Client: Which surface of the target does this minibinder cover?

Consultant: It covers a mostly helical patch of a DUF6036 domain-containing protein, where alanines and larger hydrophobic side chains lie among charged ones. Everything said here about structure and binding comes from computational prediction rather than measurement.

Client: The target sequence is: MNRDQLAHLLRASTRIAGDPDILVIGSQAILGSFDEDDLPAPATASREVDIAFLNDPGGKKADLVDAAIGELSPFDEQFGCYAQGVEVSTAVLPTGWRDRLVVWQNQSTWPSRAVFLDPHDLALAKLAAFRDKDRAFVTALLDAKLLAADALIDRLADLPVSPQTRDRISGFLGPWRN

The starting binder, our first template, is: SFADRFLDKGFSIKETIEALEILLPMFNEYYIEAKEAGGLDNETSSKNFMIMFENLISELKKL

Predicted complex (target, then binder):
Amino acid sequence: MNRDQLAHLLRASTRIAGDPDILVIGSQAILGSFDEDDLPAPATASREVDIAFLNDPGGKKADLVDAAIGELSPFDEQFGCYAQGVEVSTAVLPTGWRDRLVVWQNQSTWPSRAVFLDPHDLALAKLAAFRDKDRAFVTALLDAKLLAADALIDRLADLPVSPQTRDRISGFLGPWRN
Amino acid sequence: SFADRFLDKGFSIKETIEALEILLPMFNEYYIEAKEAGGLDNETSSKNFMIMFENLISELKKL
């Protein structure tokens, strides 16, 4: 999606949940750091933004957003894009990720105070899941030189995954190492 | 139905009505913005949807 679509979804999410403090995760969190014109096509292909509220015990705000403006909702049918309300705990993230959160440099989401995953934390969350689409997303960003493989490998020690998963991710990153 | 999206997640009828009442004016705002930007092809469909939306809220209030 583009930044304008994402801004509409974030403002809607804030109104529906009554909470301005949104974390954007998943592939479209990349729009917090890069404009869609600077991204490879696989990085902006999704019609879905995954959002979590920073204070959402029990996931009720996430559920409300998913019901109201989620996939196959009347909002999705009308506008061709949607939000998925998720829990932060559904993402496998490197320790320290909260200290690396990004705000948009060139766009206001007001009244939403949205923050976005750092691109390297986002990439590692995708590689932890290791689906074909996750690898394609990270590949596109590495090929475009928007991620650094050596930086991902260094941060991999902070990712809470099994040794087998860590080895699989390290092996995947090999072609982009210096 | 649209209401079932909320009820299936365990929201009460009252909570569902409240959410739909927030959404209705937002749908109208986004429809107007899309029409002004020249990207809207479904004016009649959107109008019929808004009527169905209002009727849904009315029916839920009877429960």

Binder Lys9, in helix 1, lies against target Asp63, Asp66 and Ala67, forming salt bridges with the aspartates. How would you classify the effect of Lys9Phe on binding?

Consultant: Predicted binding decreases. The ring touches the same residues but cannot pair with their charges, which probably explains the loss. Binder Phe6 also loses touch with target Leu64. The template changes only when a mutant beats it, so Lys9 stays.

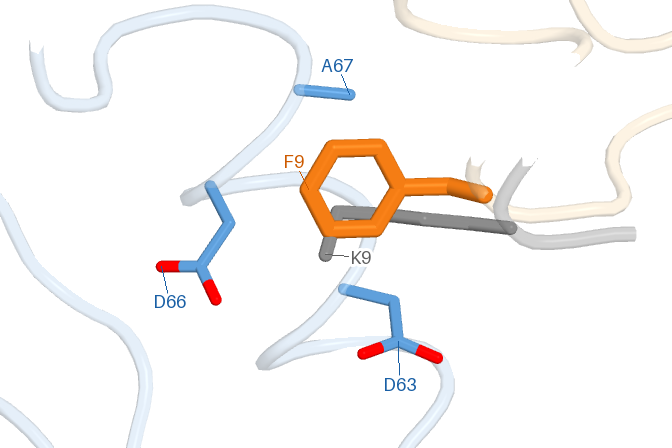
Lys9Phe beside target Asp63, Asp66 and Ala67, with the old side chain gray, the new one orange and target residues blue. Each close-up shows one of several predicted models, with close polar atoms joined by dashes; the description keeps to bonds found in a majority of the models.

Client: In binder helix 2, Tyr30 hydrogen-bonds to the backbone of target His8 and rests on target Phe75 and Phe79, while binder Glu33 grazes that histidine. Does Tyr30Leu with Glu33Asp outperform the template?

Consultant: No, predicted performance is on par. Leu30 contacts target His8 and Phe79, and Asp33 has no lasting partner. The hydrogen bond seems dispensable when a hydrophobic side chain still occupies this spot.

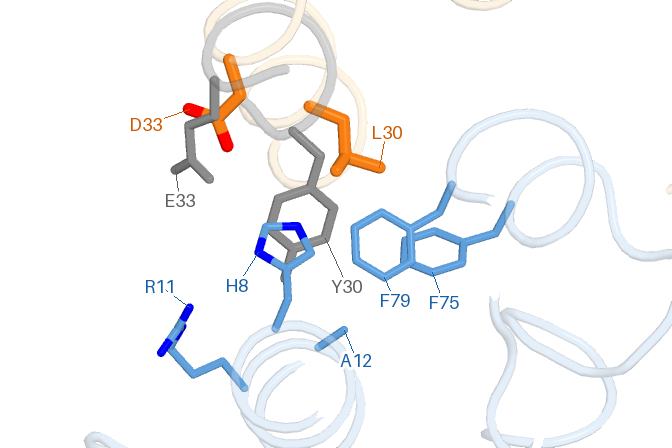
Tyr30Leu and Glu33Asp with target His8, Arg11, Ala12, Phe75 and Phe79.

Client: Binder Phe6, in helix 1, covers target Leu64, Ala67 and Ala68, and binder Phe27, in helix 2, meets target Phe75 and Phe79. Might Phe6Met with Phe27Asn make a weaker binder?

Consultant: Yes, a much weaker one in the prediction. Met6 keeps the same partners, but Asn27 leaves the aromatic patch and only brushes target Gln78. Neighbouring contacts shift, with binder Tyr30 losing target Phe75. Lost aromatic packing is a plausible cause, though neither mutation is tested alone.

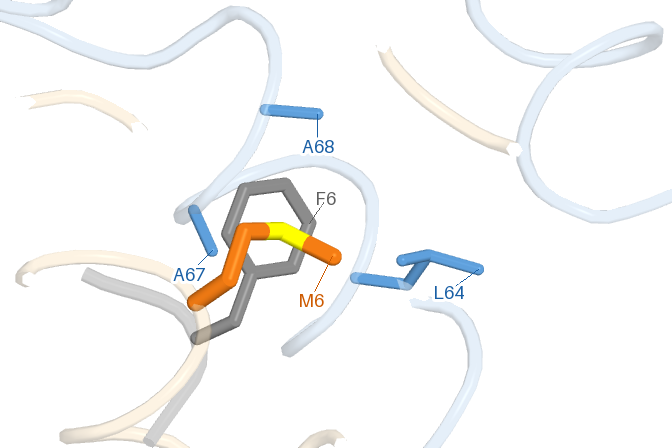
Phe6Met with target Leu64, Ala67 and Ala68.

Client: Binder Ile22, in helix 2, touches target Arg15 and Ile16. How does Ile22Val look for binding?

Consultant: Unremarkable, with modelled binding about the same. The shorter valine keeps target Arg15 but no longer reaches target Ile16, suggesting that this particular contact adds little.

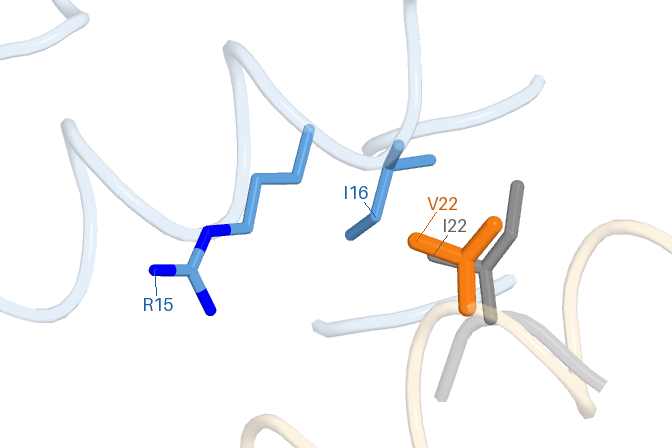
Ile22Val with target Arg15 and Ile16.

Client: Binder Ala19, also in helix 2, only just reaches target Leu64. Characterise the outcome of Ala19Arg.

Consultant: Predicted binding is impaired. Arg19 leans on target Leu64 and hydrogen-bonds to the backbone of target Ile16, while binder Lys9 loses target Ala67. The contacts don't clearly explain the decline, though fitting a long, charged side chain beside hydrophobic ones may cost more than it gains.

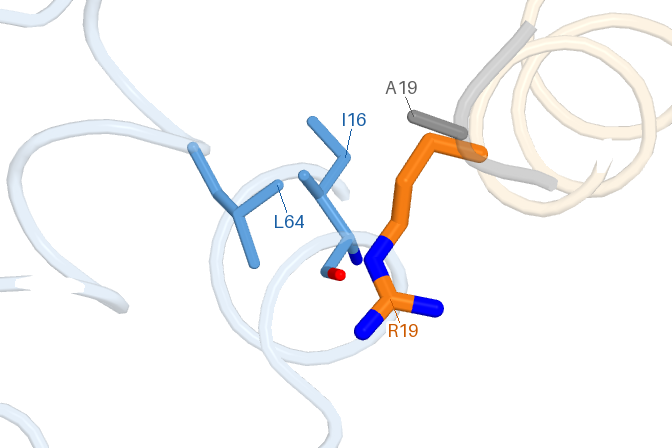
Ala19Arg with target Ile16 and Leu64.

Client: Binder Phe11, in a loop, sits on target Asp63 and Leu64, and binder Leu23, in helix 2, on target Ile16 and Ala68. Is binding increased, decreased or unchanged by Phe11Trp with Leu23His?

Consultant: Sharply decreased, by prediction. The mutant has no reliable placement on the target, so its contacts are unknown. A bulkier loop residue, a polar histidine against hydrophobic surface, or both could be responsible.

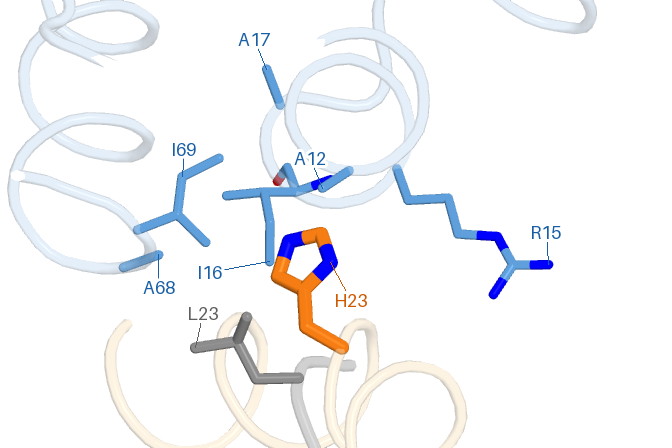
Leu23His laid onto the template's pose, with target residues including Ile16, Ala68 and Ile69.

Client: Binder Arg5, in helix 1, hydrogen-bonds to the target backbone at Asp66, Ala67 and Glu71 and lies against target Ala67 and Ser73. Does Arg5Lys beat the template when paired with Phe11Gly, at the loop position over target Asp63 and Leu64?

Consultant: No, it is predicted to underperform badly, and no dependable bound arrangement emerges. Lysine probably cannot reproduce arginine's spread of hydrogen bonds, and glycine removes the ring and may loosen the loop. Their effects can't be separated.

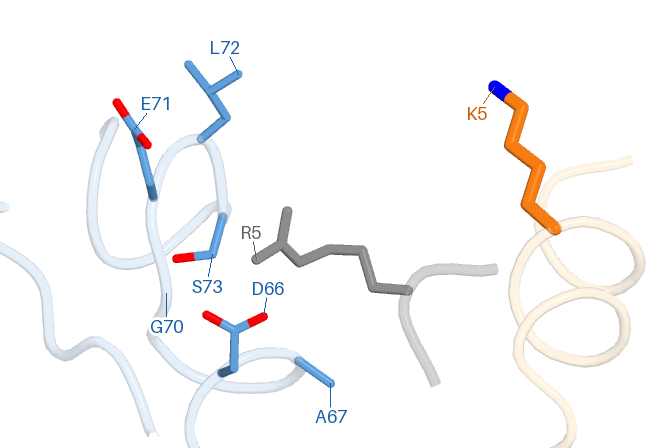
Arg5Lys laid onto the template's pose, with target residues including Asp66, Ala67, Glu71 and Ser73.

Client: Binder Phe49, in helix 3, rests on target Pro74, and binder Phe6 covers target Leu64, Ala67 and Ala68. I wonder whether Phe6Gly with Phe49Trp weakens binding.

Consultant: Yes, computed binding is far weaker, and the docking is too uncertain to read contacts from. Glycine likely leaves a gap and destabilises helix 1, although the larger tryptophan could also fit poorly.

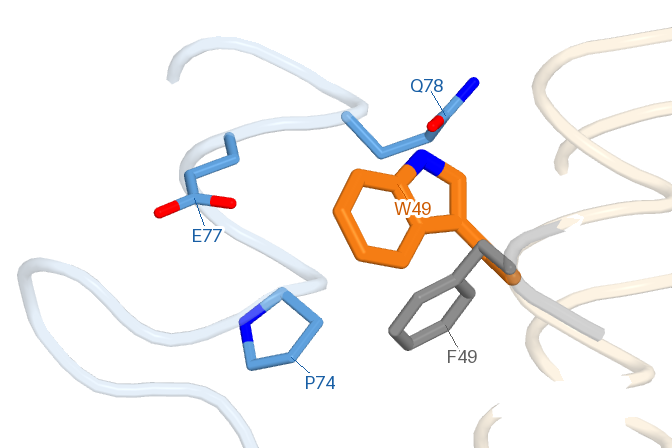
Phe49Trp laid onto the template's pose, with target Pro74, Glu77 and Gln78.

Client: Take that same Phe6, along with binder Ala19 and its light touch on target Leu64. How does Phe6Ile with Ala19Lys look?

Consultant: Very poor; predicted binding deteriorates greatly, with no trustworthy pose. Branched isoleucine may not cover the target's alanines as a flat ring does. Lysine may also share arginine's apparent difficulty at binder position 19.

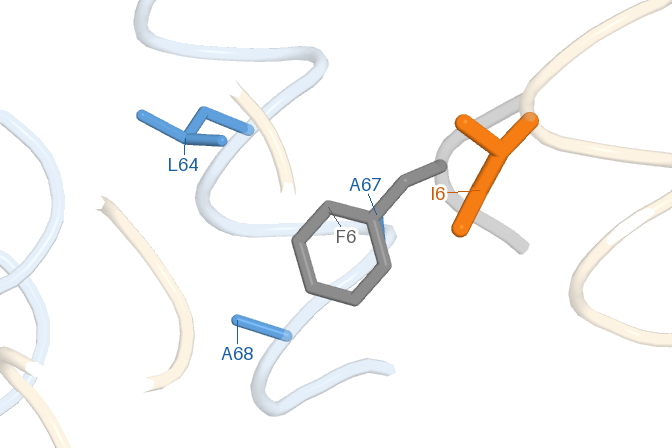
Phe6Ile laid onto the template's pose, with target Leu64, Ala67 and Ala68.

Client: Binder Ile22 contacts target Arg15 and Ile16, and binder Glu33 skims target His8. What is the outcome of Ile22Ser with Glu33Gln?

Consultant: Essentially unchanged binding is predicted. Ser22 touches target Arg15 and hydrogen-bonds to its backbone, while Gln33 makes no stable contact. Among other shifts, binder Leu23 trades target Ala68 for Ala12, and binder Glu29 loses its salt bridge to target Arg15. Gains and losses may cancel.

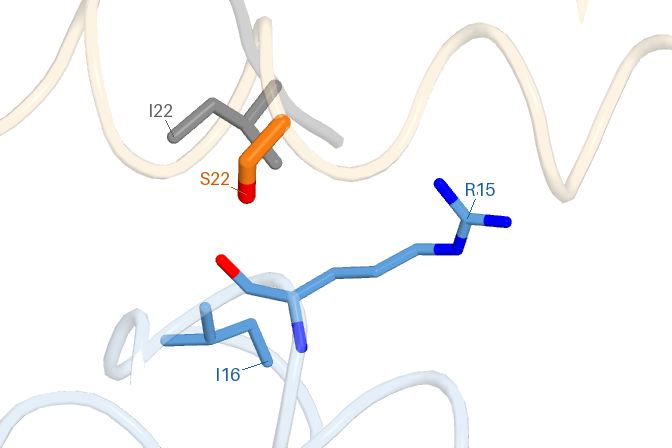
Ile22Ser with target Arg15 and Ile16.

Client: Binder Phe2, in helix 1, spans target Ala68 and Pro74, while binder Glu15, in helix 2, has no consistent partner. Classify the effect of Phe2Val with Glu15Leu.

Consultant: Predicted binding is greatly decreased, and the binder's position becomes uncertain. Valine may be too short to span those residues, but losing the glutamate's charge could matter too.

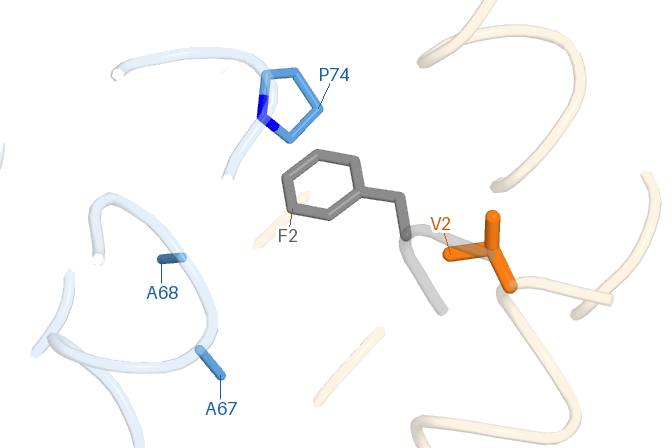
Phe2Val laid onto the template's pose, with target Ala67, Ala68 and Pro74.

Client: Binder Lys14, in helix 2, makes no sustained contact with the target. Is it fair to say Lys14Glu outperforms the template?

Consultant: Yes, it does in the prediction, and this mutant becomes the template. Glu14 also stays clear of the target, while binder Phe53 gains contact with target Pro74. The charge reversal may act through longer-range electrostatics or the binder's own fold; the contacts don't settle it.

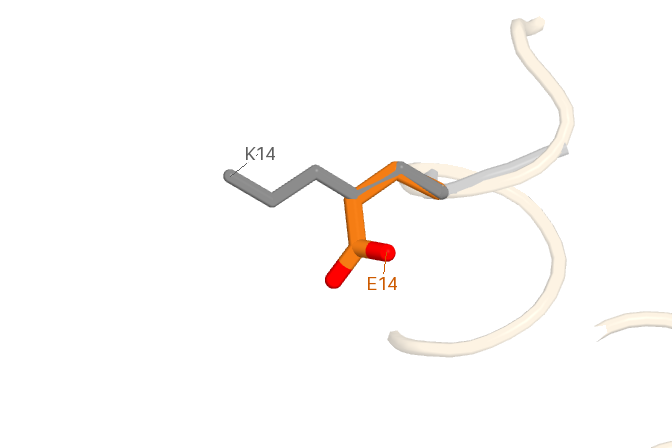
Lys14Glu, with no target residue close enough to draw.

Client: Binder Thr44, in helix 3, and binder Leu63, at the chain's end, both lack a regular target partner. Would Thr44Lys with Leu63Gln make a weaker binder?

Consultant: Not weaker, just about equivalent as modelled, so neither is kept. Neither new residue engages the target. Binder Lys9 loses its salt bridge to target Asp63, apparently at little cost.

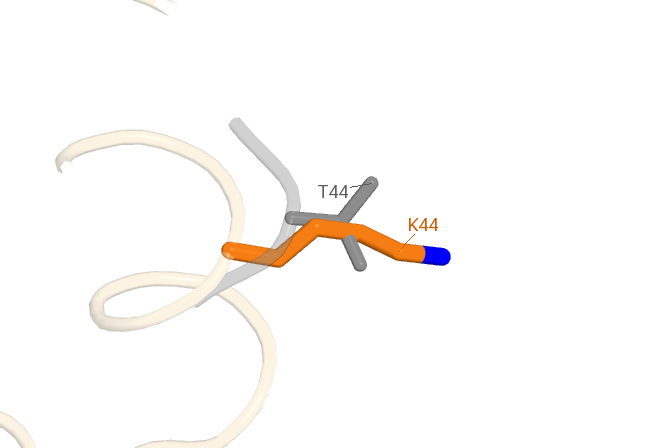
Thr44Lys, with no target residue close enough to draw.

Client: In this template, binder Phe11 touches target Lys60, Asp63 and Leu64, and binder Tyr31, in helix 2, touches target Phe79. How does Phe11Leu with Tyr31Ile look?

Consultant: Poor; expected binding falls steeply. Ile31 still meets target Phe79, but Leu11 retains only target Leu64. Binder Phe27 gains target Ile69 while losing target Gln78 and Phe79. Thinner coverage at the loop or a disturbed aromatic patch could each contribute.

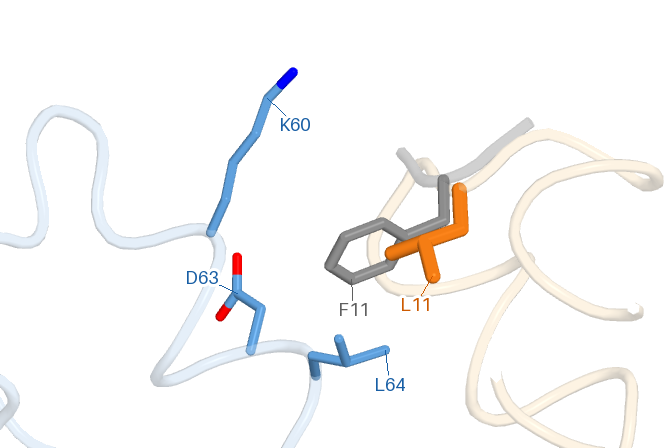
Phe11Leu with target Lys60, Asp63 and Leu64.

Client: Binder Ala37, in helix 2, has no persistent target contact, and nor does Thr44. Characterise Ala37Ser with Thr44Lys.

Consultant: Predicted binding is much improved, and both join Lys14Glu in the template. Neither new side chain holds the target directly. However, binder Tyr30 gains a hydrogen bond to target His8, and target Gln78 gains packing from binder Ser45 and a backbone hydrogen bond from binder Ser46. Some contacts lapse, including binder Lys9's salt bridge to target Asp63.

A subtle repositioning of helices 2 and 3 may be the reason. Thr44Lys brings no gain alongside Leu63Gln, which points to Ser37 or the combination, but Ala37Ser is not tested alone.

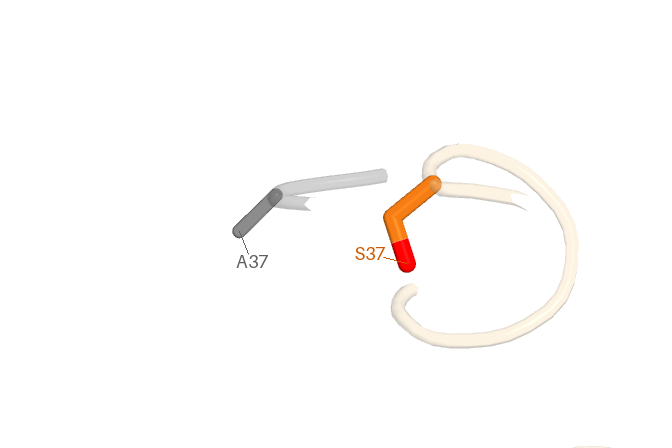
Ala37Ser, with the old binder laid onto the new pose and no target residue close enough to draw.

Client: Binder Glu15 now forms a salt bridge with target Lys60, and binder Ile22 still lies against target Arg15 and Ile16. How would you classify Glu15Asn with Ile22Leu?

Consultant: As a large decrease in predicted binding, without a credible pose. Neutral asparagine cannot form that salt bridge. Since binder position 22 tolerates valine and serine in earlier mutants, losing Glu15 is the likelier cause, though leucine's different shape may contribute.

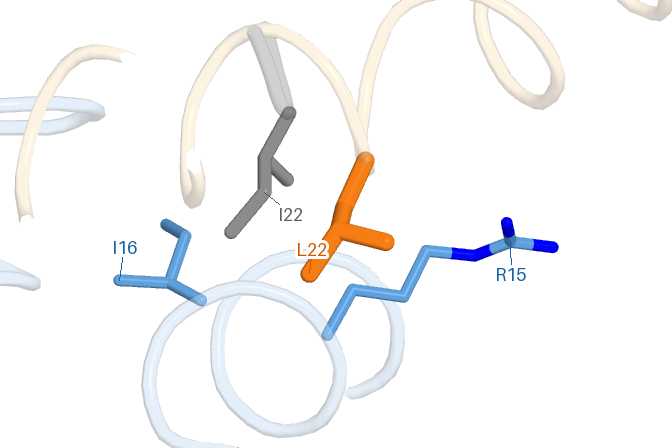
Ile22Leu with target Arg15 and Ile16.

Client: Which design is best overall?

Consultant: The one carrying Lys14Glu, Ala37Ser and Thr44Lys, which has a confidently modelled interface and is predicted to bind far better than the start. Its sequence is: SFADRFLDKGFSIEETIEALEILLPMFNEYYIEAKESGGLDNEKSSKNFMIMFENLISELKKL

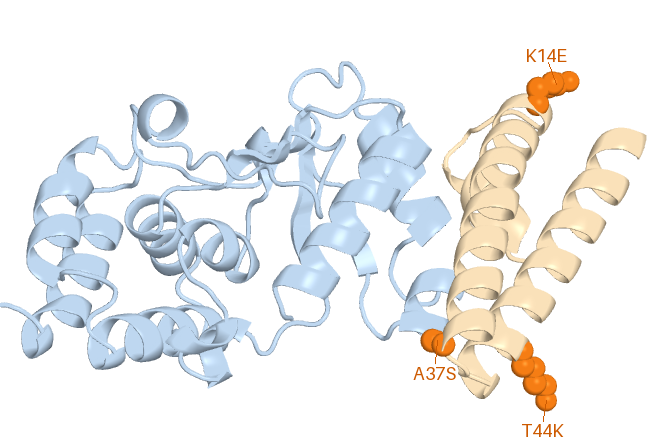
The whole final complex, with the target pale blue, the binder pale orange and side chains that differ from the start as orange spheres.

Client: What does this target want from a binder?

Consultant: The predictions favor broad hydrophobic coverage. Binder Phe2, Phe6, Phe11 and Leu23 cover the surface around target Leu64, Ala67 and Ala68, while binder Phe27, Tyr30, Phe49 and Phe53 cover target Pro74, Phe75 and Phe79. Evidence for these comes from contacts and paired mutations, so individual contributions remain uncertain.

Around that core, they favor matched polar groups: binder Arg5 against the target backbone, binder Lys9 against target Asp66, binder Glu15 against target Lys60, and binder Ser45 and Ser46 beside target Gln78. Binder position 22 accepts smaller residues, position 30 accepts leucine, and position 33 accepts aspartate or glutamine.

They argue against shrinking the binder's phenylalanines at 2, 6 and 11, making 23 or 27 polar, removing the charge at 9 or 15, or placing a long, positive side chain at 19. The predicted gains come from positions without direct target contact, so the favored design preserves the interface side chains and supports them with Glu14 and the pairing of Ser37 with Lys44.